# Mutating a nanobody against a HicB-like antitoxin

The target is a HicB-like antitoxin domain-containing protein from Rhodospirillales.

Target sequence: MNASAYPVIVRPLPPEQGVGYVAEVPDLPGCTAGGATPADASTAALDAIAAWIENARRTGEPVPPPSERLREVTQ

Starting nanobody, numbered sequentially along the chain: QVQLQESGGGLVMTGGSLRLSCAVSGRTYSVQGVAWFRQAPGKEREFVSGMNTLLPSTYSADSVKDRFTISRDKTKNTVYLQMNSLKPEDTAVYYCAARVFFSPDIPRPPEEYNYWGQGTQVTVSS

Here is the predicted structure of the unmutated complex.
């Protein structure tokens, strides 16, 4: 299972929440991670993906595969 | 892949103070929130105080919010719970817990915390 294969969308936090960035993983519902910079958020997302997948395996839930469409668009 | 180790518990008189420490190790950059929970004999584990590691916000349960303060030393990867004006009702095992998914909201239910320490006993005597 390769966490880096999952597309990650990094956005600034809404101003009312504070200063920082959030990484969201569209293929994995609820898999989000924050950081002070976009790079920090992206790095934290890798660990969030690994944790999400481990939780799914422990509970017997299927692990959604990474979306290939986002990779093809950005090439 | 995050480990948590609590320390600083012990026996203290009513009105006294303790500072609990939660040493966070392993993949510490993945920790998005840290909270203290406590469990007294015969009771369910309850939220005490929590913080977000990105945002400056903290939250403490109403029963402790004017007596307990959560803080973090980023250089030591350690979260503290300063406990003042202790009461016998505060007697419990105190647990440090970490979540790896981001949320701006505090408190969160115990099932949303991915890693737990083994606990430290706090006993407040009359």
């Amino acid at each position: 299972m390769n966490a880096s294969a999952y597309p990650v969308i990094v956005r600034p936090l809404p101003p009312e929440q504070g200063v920082g960035y959030v990484a969201e993983v569209p293929d994995l519902p609820g898999c989000t991670a924050g950081g002070a910079t976009p790079a920090d958020a992206s790095t934290a997302a890798l660990d969030a993906i690994a944790a999400w997948i481990e939780n799914a395996r422990r509970t017997g839930e299927p692990v959604p595969p990474p979306s290939e469409r986002l990779r093809e668009v950005t090439q | 892949q995050v480990q948590l180790q609590e320390s600083g518990g012990g026996l203290v008189m009513t009105g006294g103070s303790l500072r609990l420490s939660c040493a966070v190790s392993g993949r510490t950059y993945s920790v998005q929130g840290v909270a203290w929970f406590r469990q007294a004999p015969g009771k369910e584990r309850e939220f005490v105080s929590g913080m977000n590691t990105l945002l400056p916000s903290t939250y403490s349960a109403d029963s402790v919010k004017d007596r307990f303060t959560i803080s973090r030393d980023k250089t030591k990867n350690t979260v503290y719970l300063q406990m003042n004006s202790l009461k016998p009702e505060d007697t419990a095992v105190y647990y440090c817990a970490a979540r790896v998914f981001f949320s701006p909201d505090i408190p969160r239910p115990p099932e949303e915390y991915n890693y737990w320490g083994q606990g430290t006993q706090v006993t407040v005597s009359s």

Every structure and outcome here was predicted by a model, and none has been tested experimentally.

## 1. F101R and F102L

The first candidate changed two neighboring phenylalanines in the nanobody's CDR3, through F101R and F102L, and predicted affinity fell sharply. Originally, F101 lay against the target's C31, A48, A51 and W52. F102 touched the target's L13, V22, T32 and A33 and hydrogen-bonded to T32 through its backbone. The model could not place the mutant reliably, perhaps because arginine brought a charge to a greasy patch while leucine offered less surface than a ring.

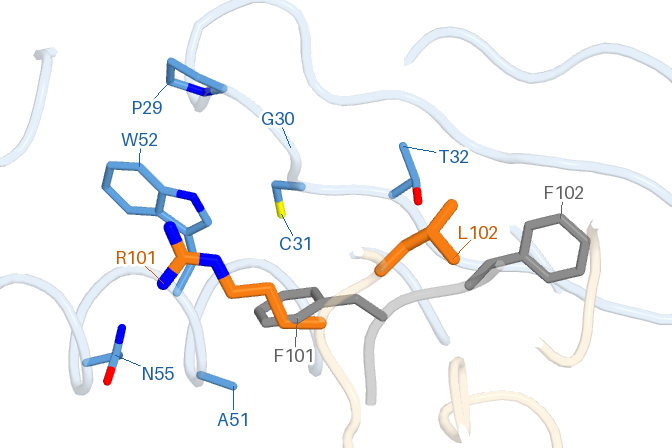
F101R and F102L near the target's C31, T32, A51 and W52, with old side chains gray, new ones orange and target residues blue. The close-ups each come from a single predicted structure, whose polar contacts are dashed; a bond that most other predictions lack is treated as absent in the text.

## 2. L55I and F101I

Pairing L55I in CDR2 with F101I in CDR3 outperformed the starting design in silico. L55 had only grazed the target, whereas I55 settled against its L13 and Q17. I101 gave up the target's C31 but kept A48, A51 and W52, so a ring was not essential there.

Elsewhere in the nanobody, S30 replaced Y29 as a hydrogen-bond partner of the target's D47, and L54 took over from F102 against its L13. Either mutation could have driven the gain, and both were carried forward in the new running best.

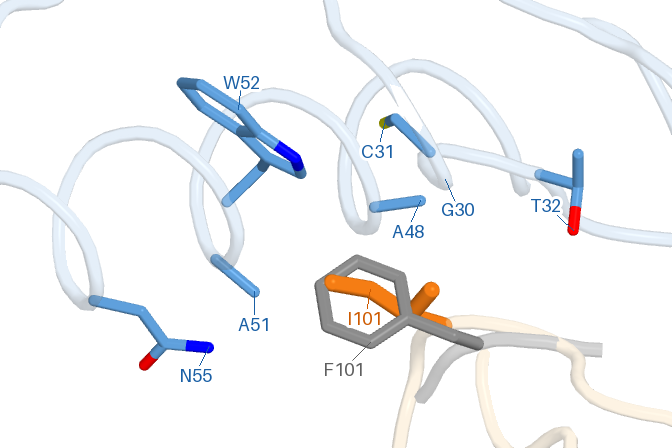
F101I beside the target's C31, A48, A51 and W52.

## 3. R27H and L54H

Histidines at two sites, R27H in CDR1 and L54H in CDR2, were predicted to be highly damaging. R27 had formed a salt bridge with the target's D47, but the shorter, mostly neutral H27 made no lasting contact. H54 stayed on the target's G34 and G35 while losing the hydrophobic L13. Both losses plausibly contributed.

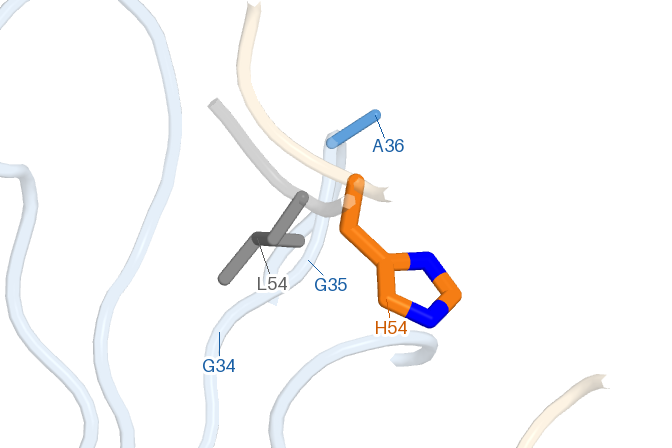
L54H by the target's G34, G35 and A36, with the old binder overlaid on the new pose.

## 4. I55F and N114D

With I55F in CDR2 and N114D in CDR3, the nanobody was far less likely to bind, by the model. F55 still met the target's Q17 but no longer its L13, suggesting that a ring fitted less well than isoleucine. Position 114 only skimmed the target's A51 either way, with D114 also brushing its N55. The added negative charge may have mattered, though the contacts did not show how.

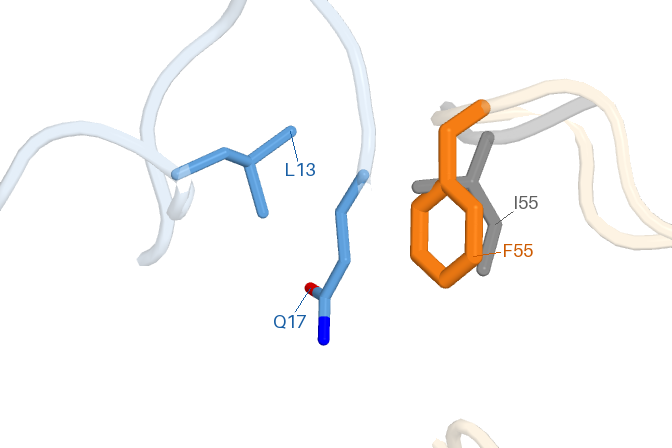
I55F next to the target's L13 and Q17.

## 5. L54F and I101F

This candidate combined L54F with I101F, the latter restoring the starting residue. It underperformed the running best by a wide margin in silico. F54 touched the same target residues as leucine, L13, G34 and G35, and F101 regained C31 while keeping A48, A51 and W52. The contacts did not explain the drop: touching more of the target need not mean a better fit.

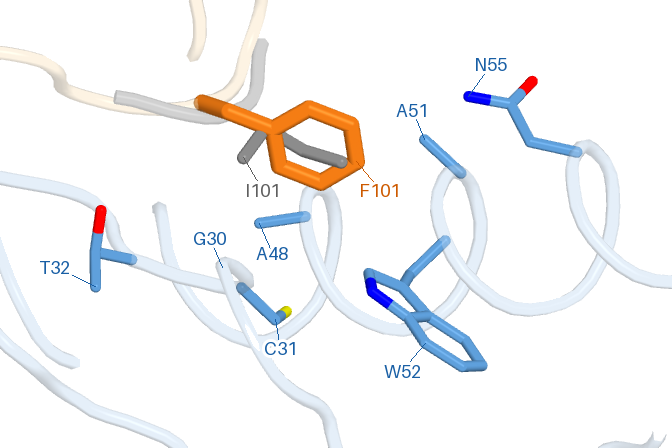
I101F among the target's C31, A48, A51 and W52.

## 6. L54H and I101Y

Predicted affinity dropped steeply when L54H was paired with I101Y. The nanobody shifted on the target, leaving H54 only glancing off G34, G35 and A36. Y101 reached the target's C31 and W52 but lost A48 and A51.

New contacts appeared elsewhere, but the nanobody's S30 lost its hydrogen bond to the target's D47, and F102 stopped resting on the target's T32. The two polar rings may have been hard to accommodate in the earlier orientation.

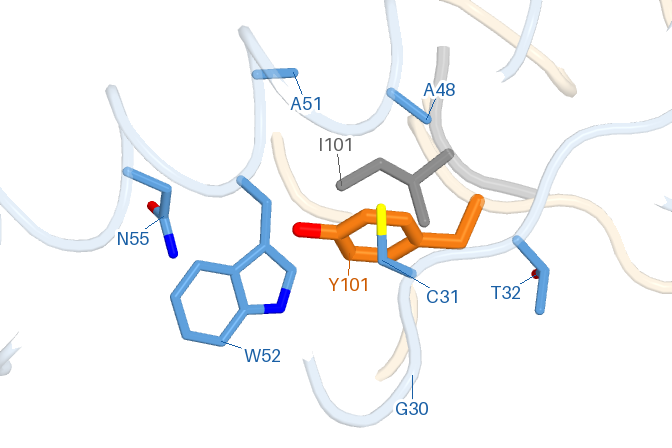
I101Y with the target's C31, A48, A51 and W52.

## 7. L54Y and I101L

Together, L54Y and I101L were expected to hurt binding severely. The nanobody again changed position. Y54 left the target's L13, G34 and G35 for A33, A44, D47 and A48, while L101 moved from A48, A51 and W52 over to Q17. The hydrogen bond between the nanobody's S30 and the target's D47 also disappeared. Tyrosine had found new partners, but in an arrangement that displaced established ones.

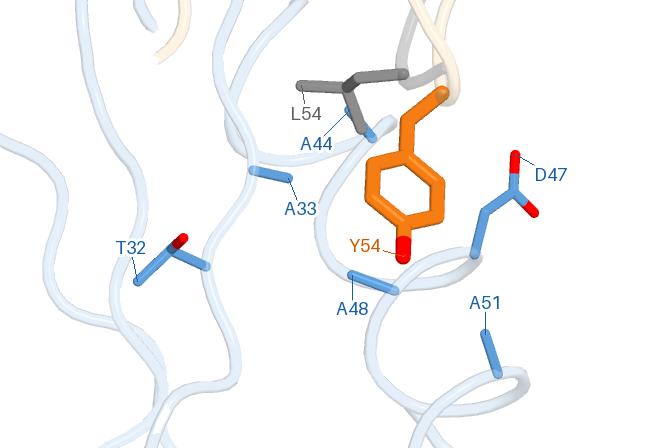
L54Y near the target's A33, A44, D47 and A48, with the old binder superimposed on the new pose.

## 8. P56A and V100L

The next pair, P56A in CDR2 and V100L in CDR3, was predicted to be tolerated, with little change overall. P56 had just brushed the target's Q17, and A56 had no persistent contact. V100 had lightly touched several target residues, while the longer L100 rested on A51. These marginal positions seemed to allow some variation, but neither mutation was kept.

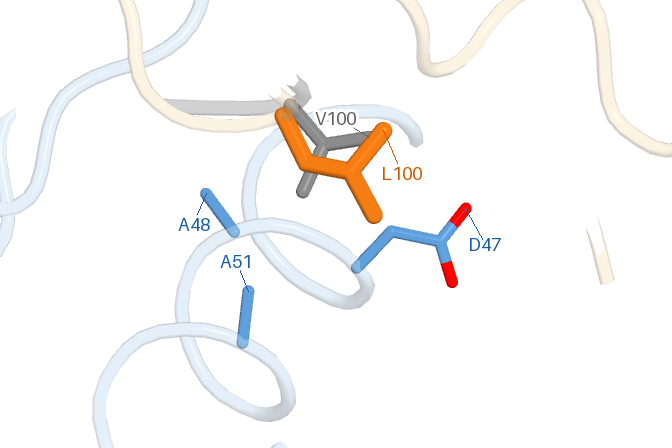
V100L facing the target's D47, A48 and A51.

## 9. S30T and F102Q

S30T in CDR1 and F102Q in CDR3 made binding much less likely, by the model. No dependable pose emerged. S30 had hydrogen-bonded to the target's D47, and F102 had covered the target's strand at T32 and A33. Threonine retains a hydroxyl, and glutamine can still form backbone hydrogen bonds, so losing the hydrophobic ring was a reasonable suspect. Threonine's extra methyl group could not be ruled out, however.

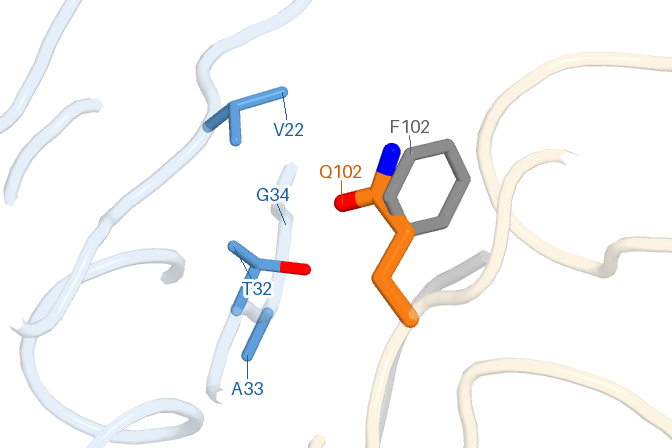
F102Q by the target's V22, T32 and A33, with the variant overlaid on the earlier design's pose.

## 10. I55L and I101L

Swapping both isoleucines for leucine, I55L and I101L, lowered predicted affinity. L55 kept the target's L13 and Q17, but L101 exchanged A51 and W52 for C31, retaining A48. Leucine is the same size as isoleucine and branches one carbon farther from the backbone, so shape probably mattered more than hydrophobicity here.

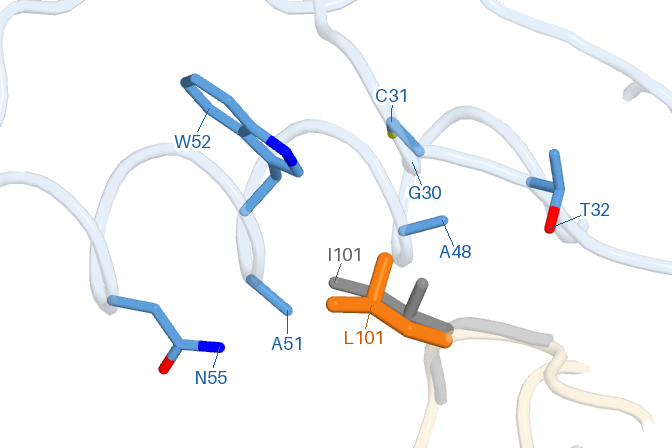
I101L alongside the target's C31, A48, A51 and W52.

## 11. R27Y and I55L

A candidate carrying R27Y and I55L underperformed in silico. L55 again met the target's L13 and Q17, but Y27 made no stable contact in place of arginine's salt bridge to the target's D47. Losing that charge pairing was the more visible cost, although a contribution from leucine remained possible.

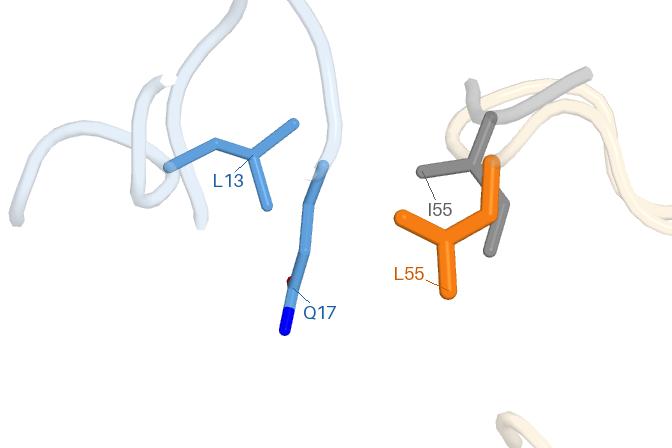
I55L against the target's L13 and Q17.

## 12. G33A and P109S

The nanobody mutations G33A in CDR1 and P109S in CDR3 were predicted to be advantageous. Neither position had a sustained target contact before or after, though the nanobody's F102 regained the target's V22. Alanine restricts a backbone more than glycine, and serine less than proline, so the loops may have settled differently. That explanation is tentative, but the pair joined the running best.

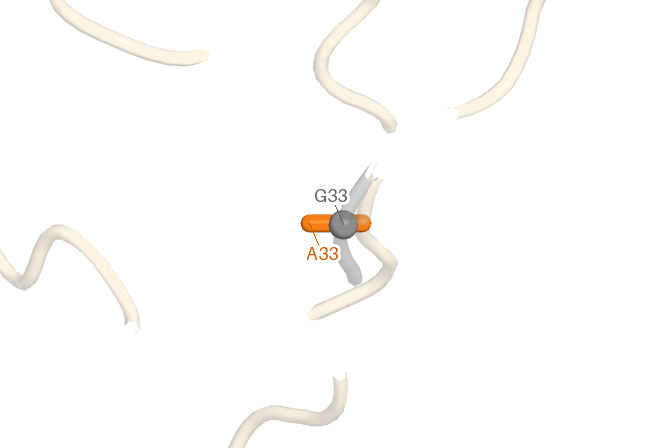
G33A in the nanobody, with no target residue close enough to be drawn.

## 13. S30N and F102R

Introducing S30N with F102R was expected to hurt greatly, and the model found no convincing complex. Asparagine changed the reach of the side chain that had hydrogen-bonded to the target's D47. Arginine replaced a ring lying on the target's V22, T32 and A33 with a flexible, charged side chain, probably a poor match for that largely nonpolar surface.

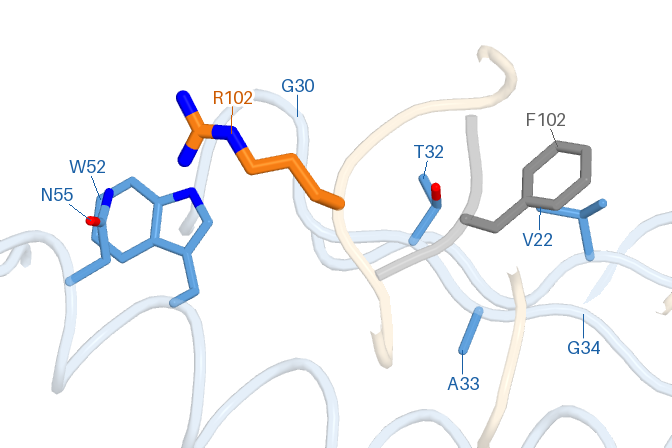
F102R near the target's V22, T32 and A33, with the variant placed on the earlier design's pose.

## 14. R27N and P104K

With R27N in CDR1 and P104K in CDR3, predicted affinity plunged. The nanobody's placement became uncertain. Asparagine lacks the charge behind R27's salt bridge to the target's D47. P104 had only skimmed the target's Q17, but lysine added a charge there and removed proline's backbone constraint. Either mutation might have unsettled the complex.

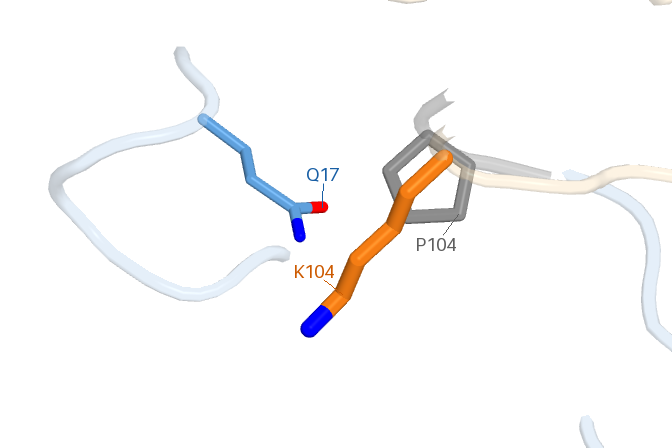
P104K beside the target's Q17, with the variant superimposed on the earlier design's pose.

## 15. I101T and F102S

Placing small polar residues in CDR3, through I101T and F102S, was predicted to be very damaging. The model produced no trustworthy pose. I101 had covered the target's A48, A51 and W52, and F102 its V22, T32 and A33. Threonine keeps isoleucine's branching but is smaller and more polar, and serine drops the ring entirely, so too little hydrophobic surface probably remained.

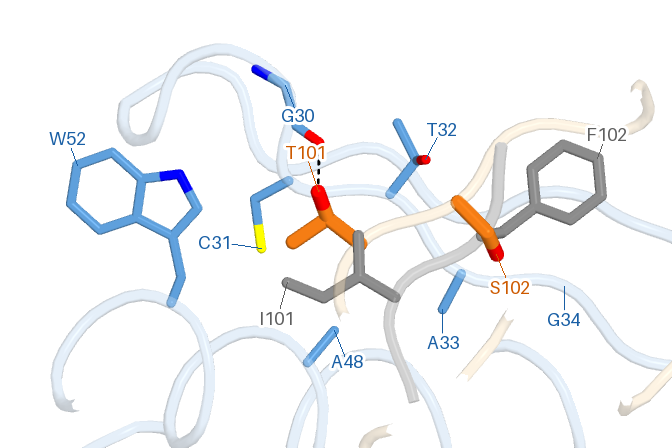
I101T and F102S around the target's T32, A33, A48 and W52.

## 16. L54Y and I55L

The adjacent CDR2 mutations L54Y and I55L left the nanobody less likely to bind, by the model. Y54 held on to the target's G34 and G35, and L55 to its Q17, but both lost L13. Giving up the hydrophobic contact with that target loop residue may have accounted for the decline.

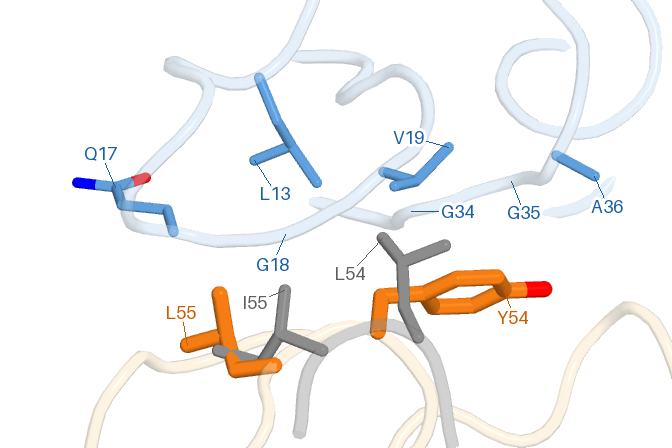
L54Y and I55L with the target's L13, Q17, G34 and G35.

## 17. R27T and S30G

In CDR1, R27T combined with S30G was expected to hurt. Both original residues had engaged the target's D47, one through a salt bridge and the other through a hydrogen bond. T27 had no consistent contact, and the nanobody's G30, lacking a hydroxyl, only grazed the target's A44 and D47. The nanobody's V100 moved against D47, but a nonpolar contact was apparently a poor substitute.

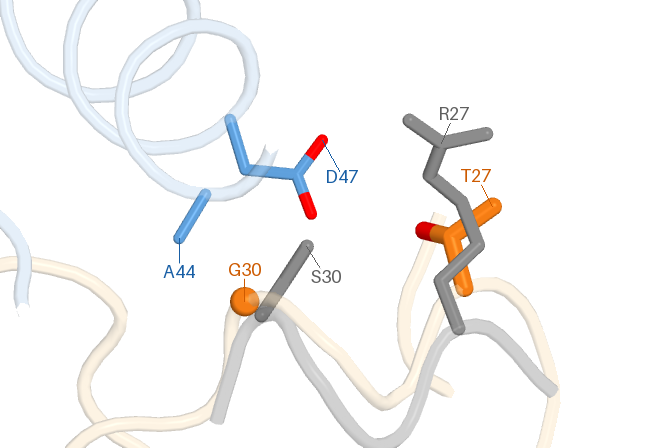
R27T and S30G by the target's A44 and D47.

## 18. I55L and I101L

I55L and I101L returned, now alongside G33A and P109S, and again underperformed the running best in silico. This time L55 touched the target's L13 and Q17 only lightly. L101 once more lay on the target's C31 and A48 without A51 or W52. The repeat supported a preference for the isoleucine pair, without separating the two positions.

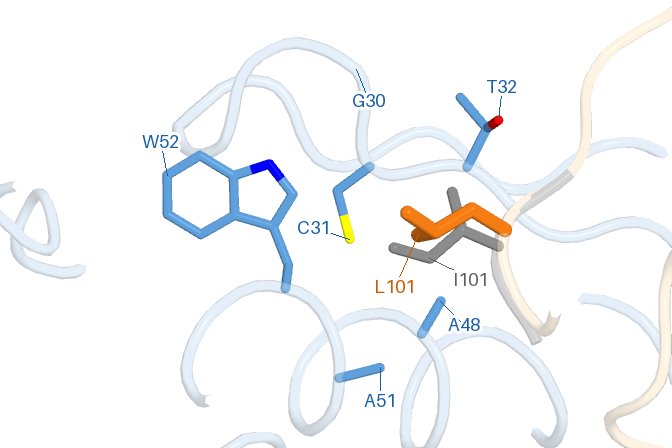
I101L next to the target's C31, A48 and W52.

## 19. Y29T and P104L

Predicted affinity rose with Y29T in CDR1 and P104L in CDR3. The smaller T29 gave up tyrosine's contact with the target's T43 and only brushed G34 and A44. L104 rested against the target's Q17, which proline had hardly reached. The nanobody's S30 also gained the target's A44, and V100 gained D47. Leucine's longer reach, the room freed in CDR1, or both may have helped, and the pair was kept.

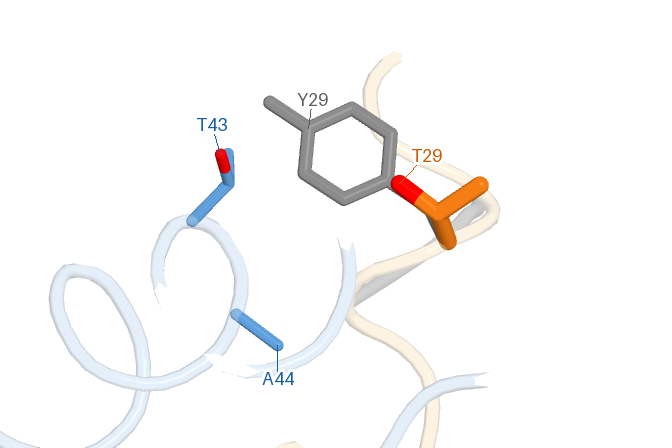
Y29T near the target's T43 and A44.

## What this target wants from a binder

The overall best design was candidate 19, carrying Y29T, G33A, L55I, F101I, P104L and P109S. It far outperformed the starting nanobody in silico, with a confidently predicted interface.

Final sequence: QVQLQESGGGLVMTGGSLRLSCAVSGRTTSVQAVAWFRQAPGKEREFVSGMNTLIPSTYSADSVKDRFTISRDKTKNTVYLQMNSLKPEDTAVYYCAARVIFSLDIPRSPEEYNYWGQGTQVTVSS

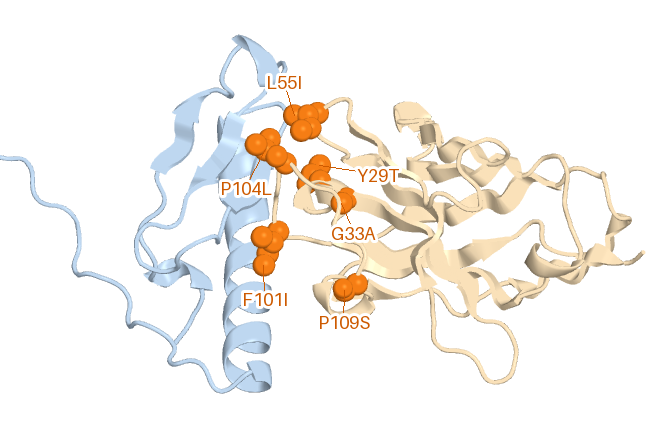
The whole final complex, with the target pale blue, the nanobody pale orange and side chains that differ from the start as orange spheres.

Mutations always came in pairs, so single-position preferences are inferences. In CDR3, the predictions favor a hydrophobic core: I101 against the target's helical A48, A51 and W52, and F102 on its strand at T32 and A33, with backbone hydrogen bonding to T32. No candidate that replaced F102 could be placed reliably.

In CDR1, they favor a long, positive R27 and a small, hydroxyl-bearing S30, both directed at the target's D47, which the nanobody's V100 also touches. The nanobody's Q32 hydrogen-bonds to the backbone of the target's G34, though it was never varied.

At the remaining contacts, they favor aliphatic side chains: L54 on the target's L13, G34 and G35, I55 on its L13 and Q17, and L104 on its Q17. They argue against rings at nanobody positions 54 and 55, polar or charged residues at 101 and 102, leucine at both 55 and 101, and giving up the salt bridge to the target's D47.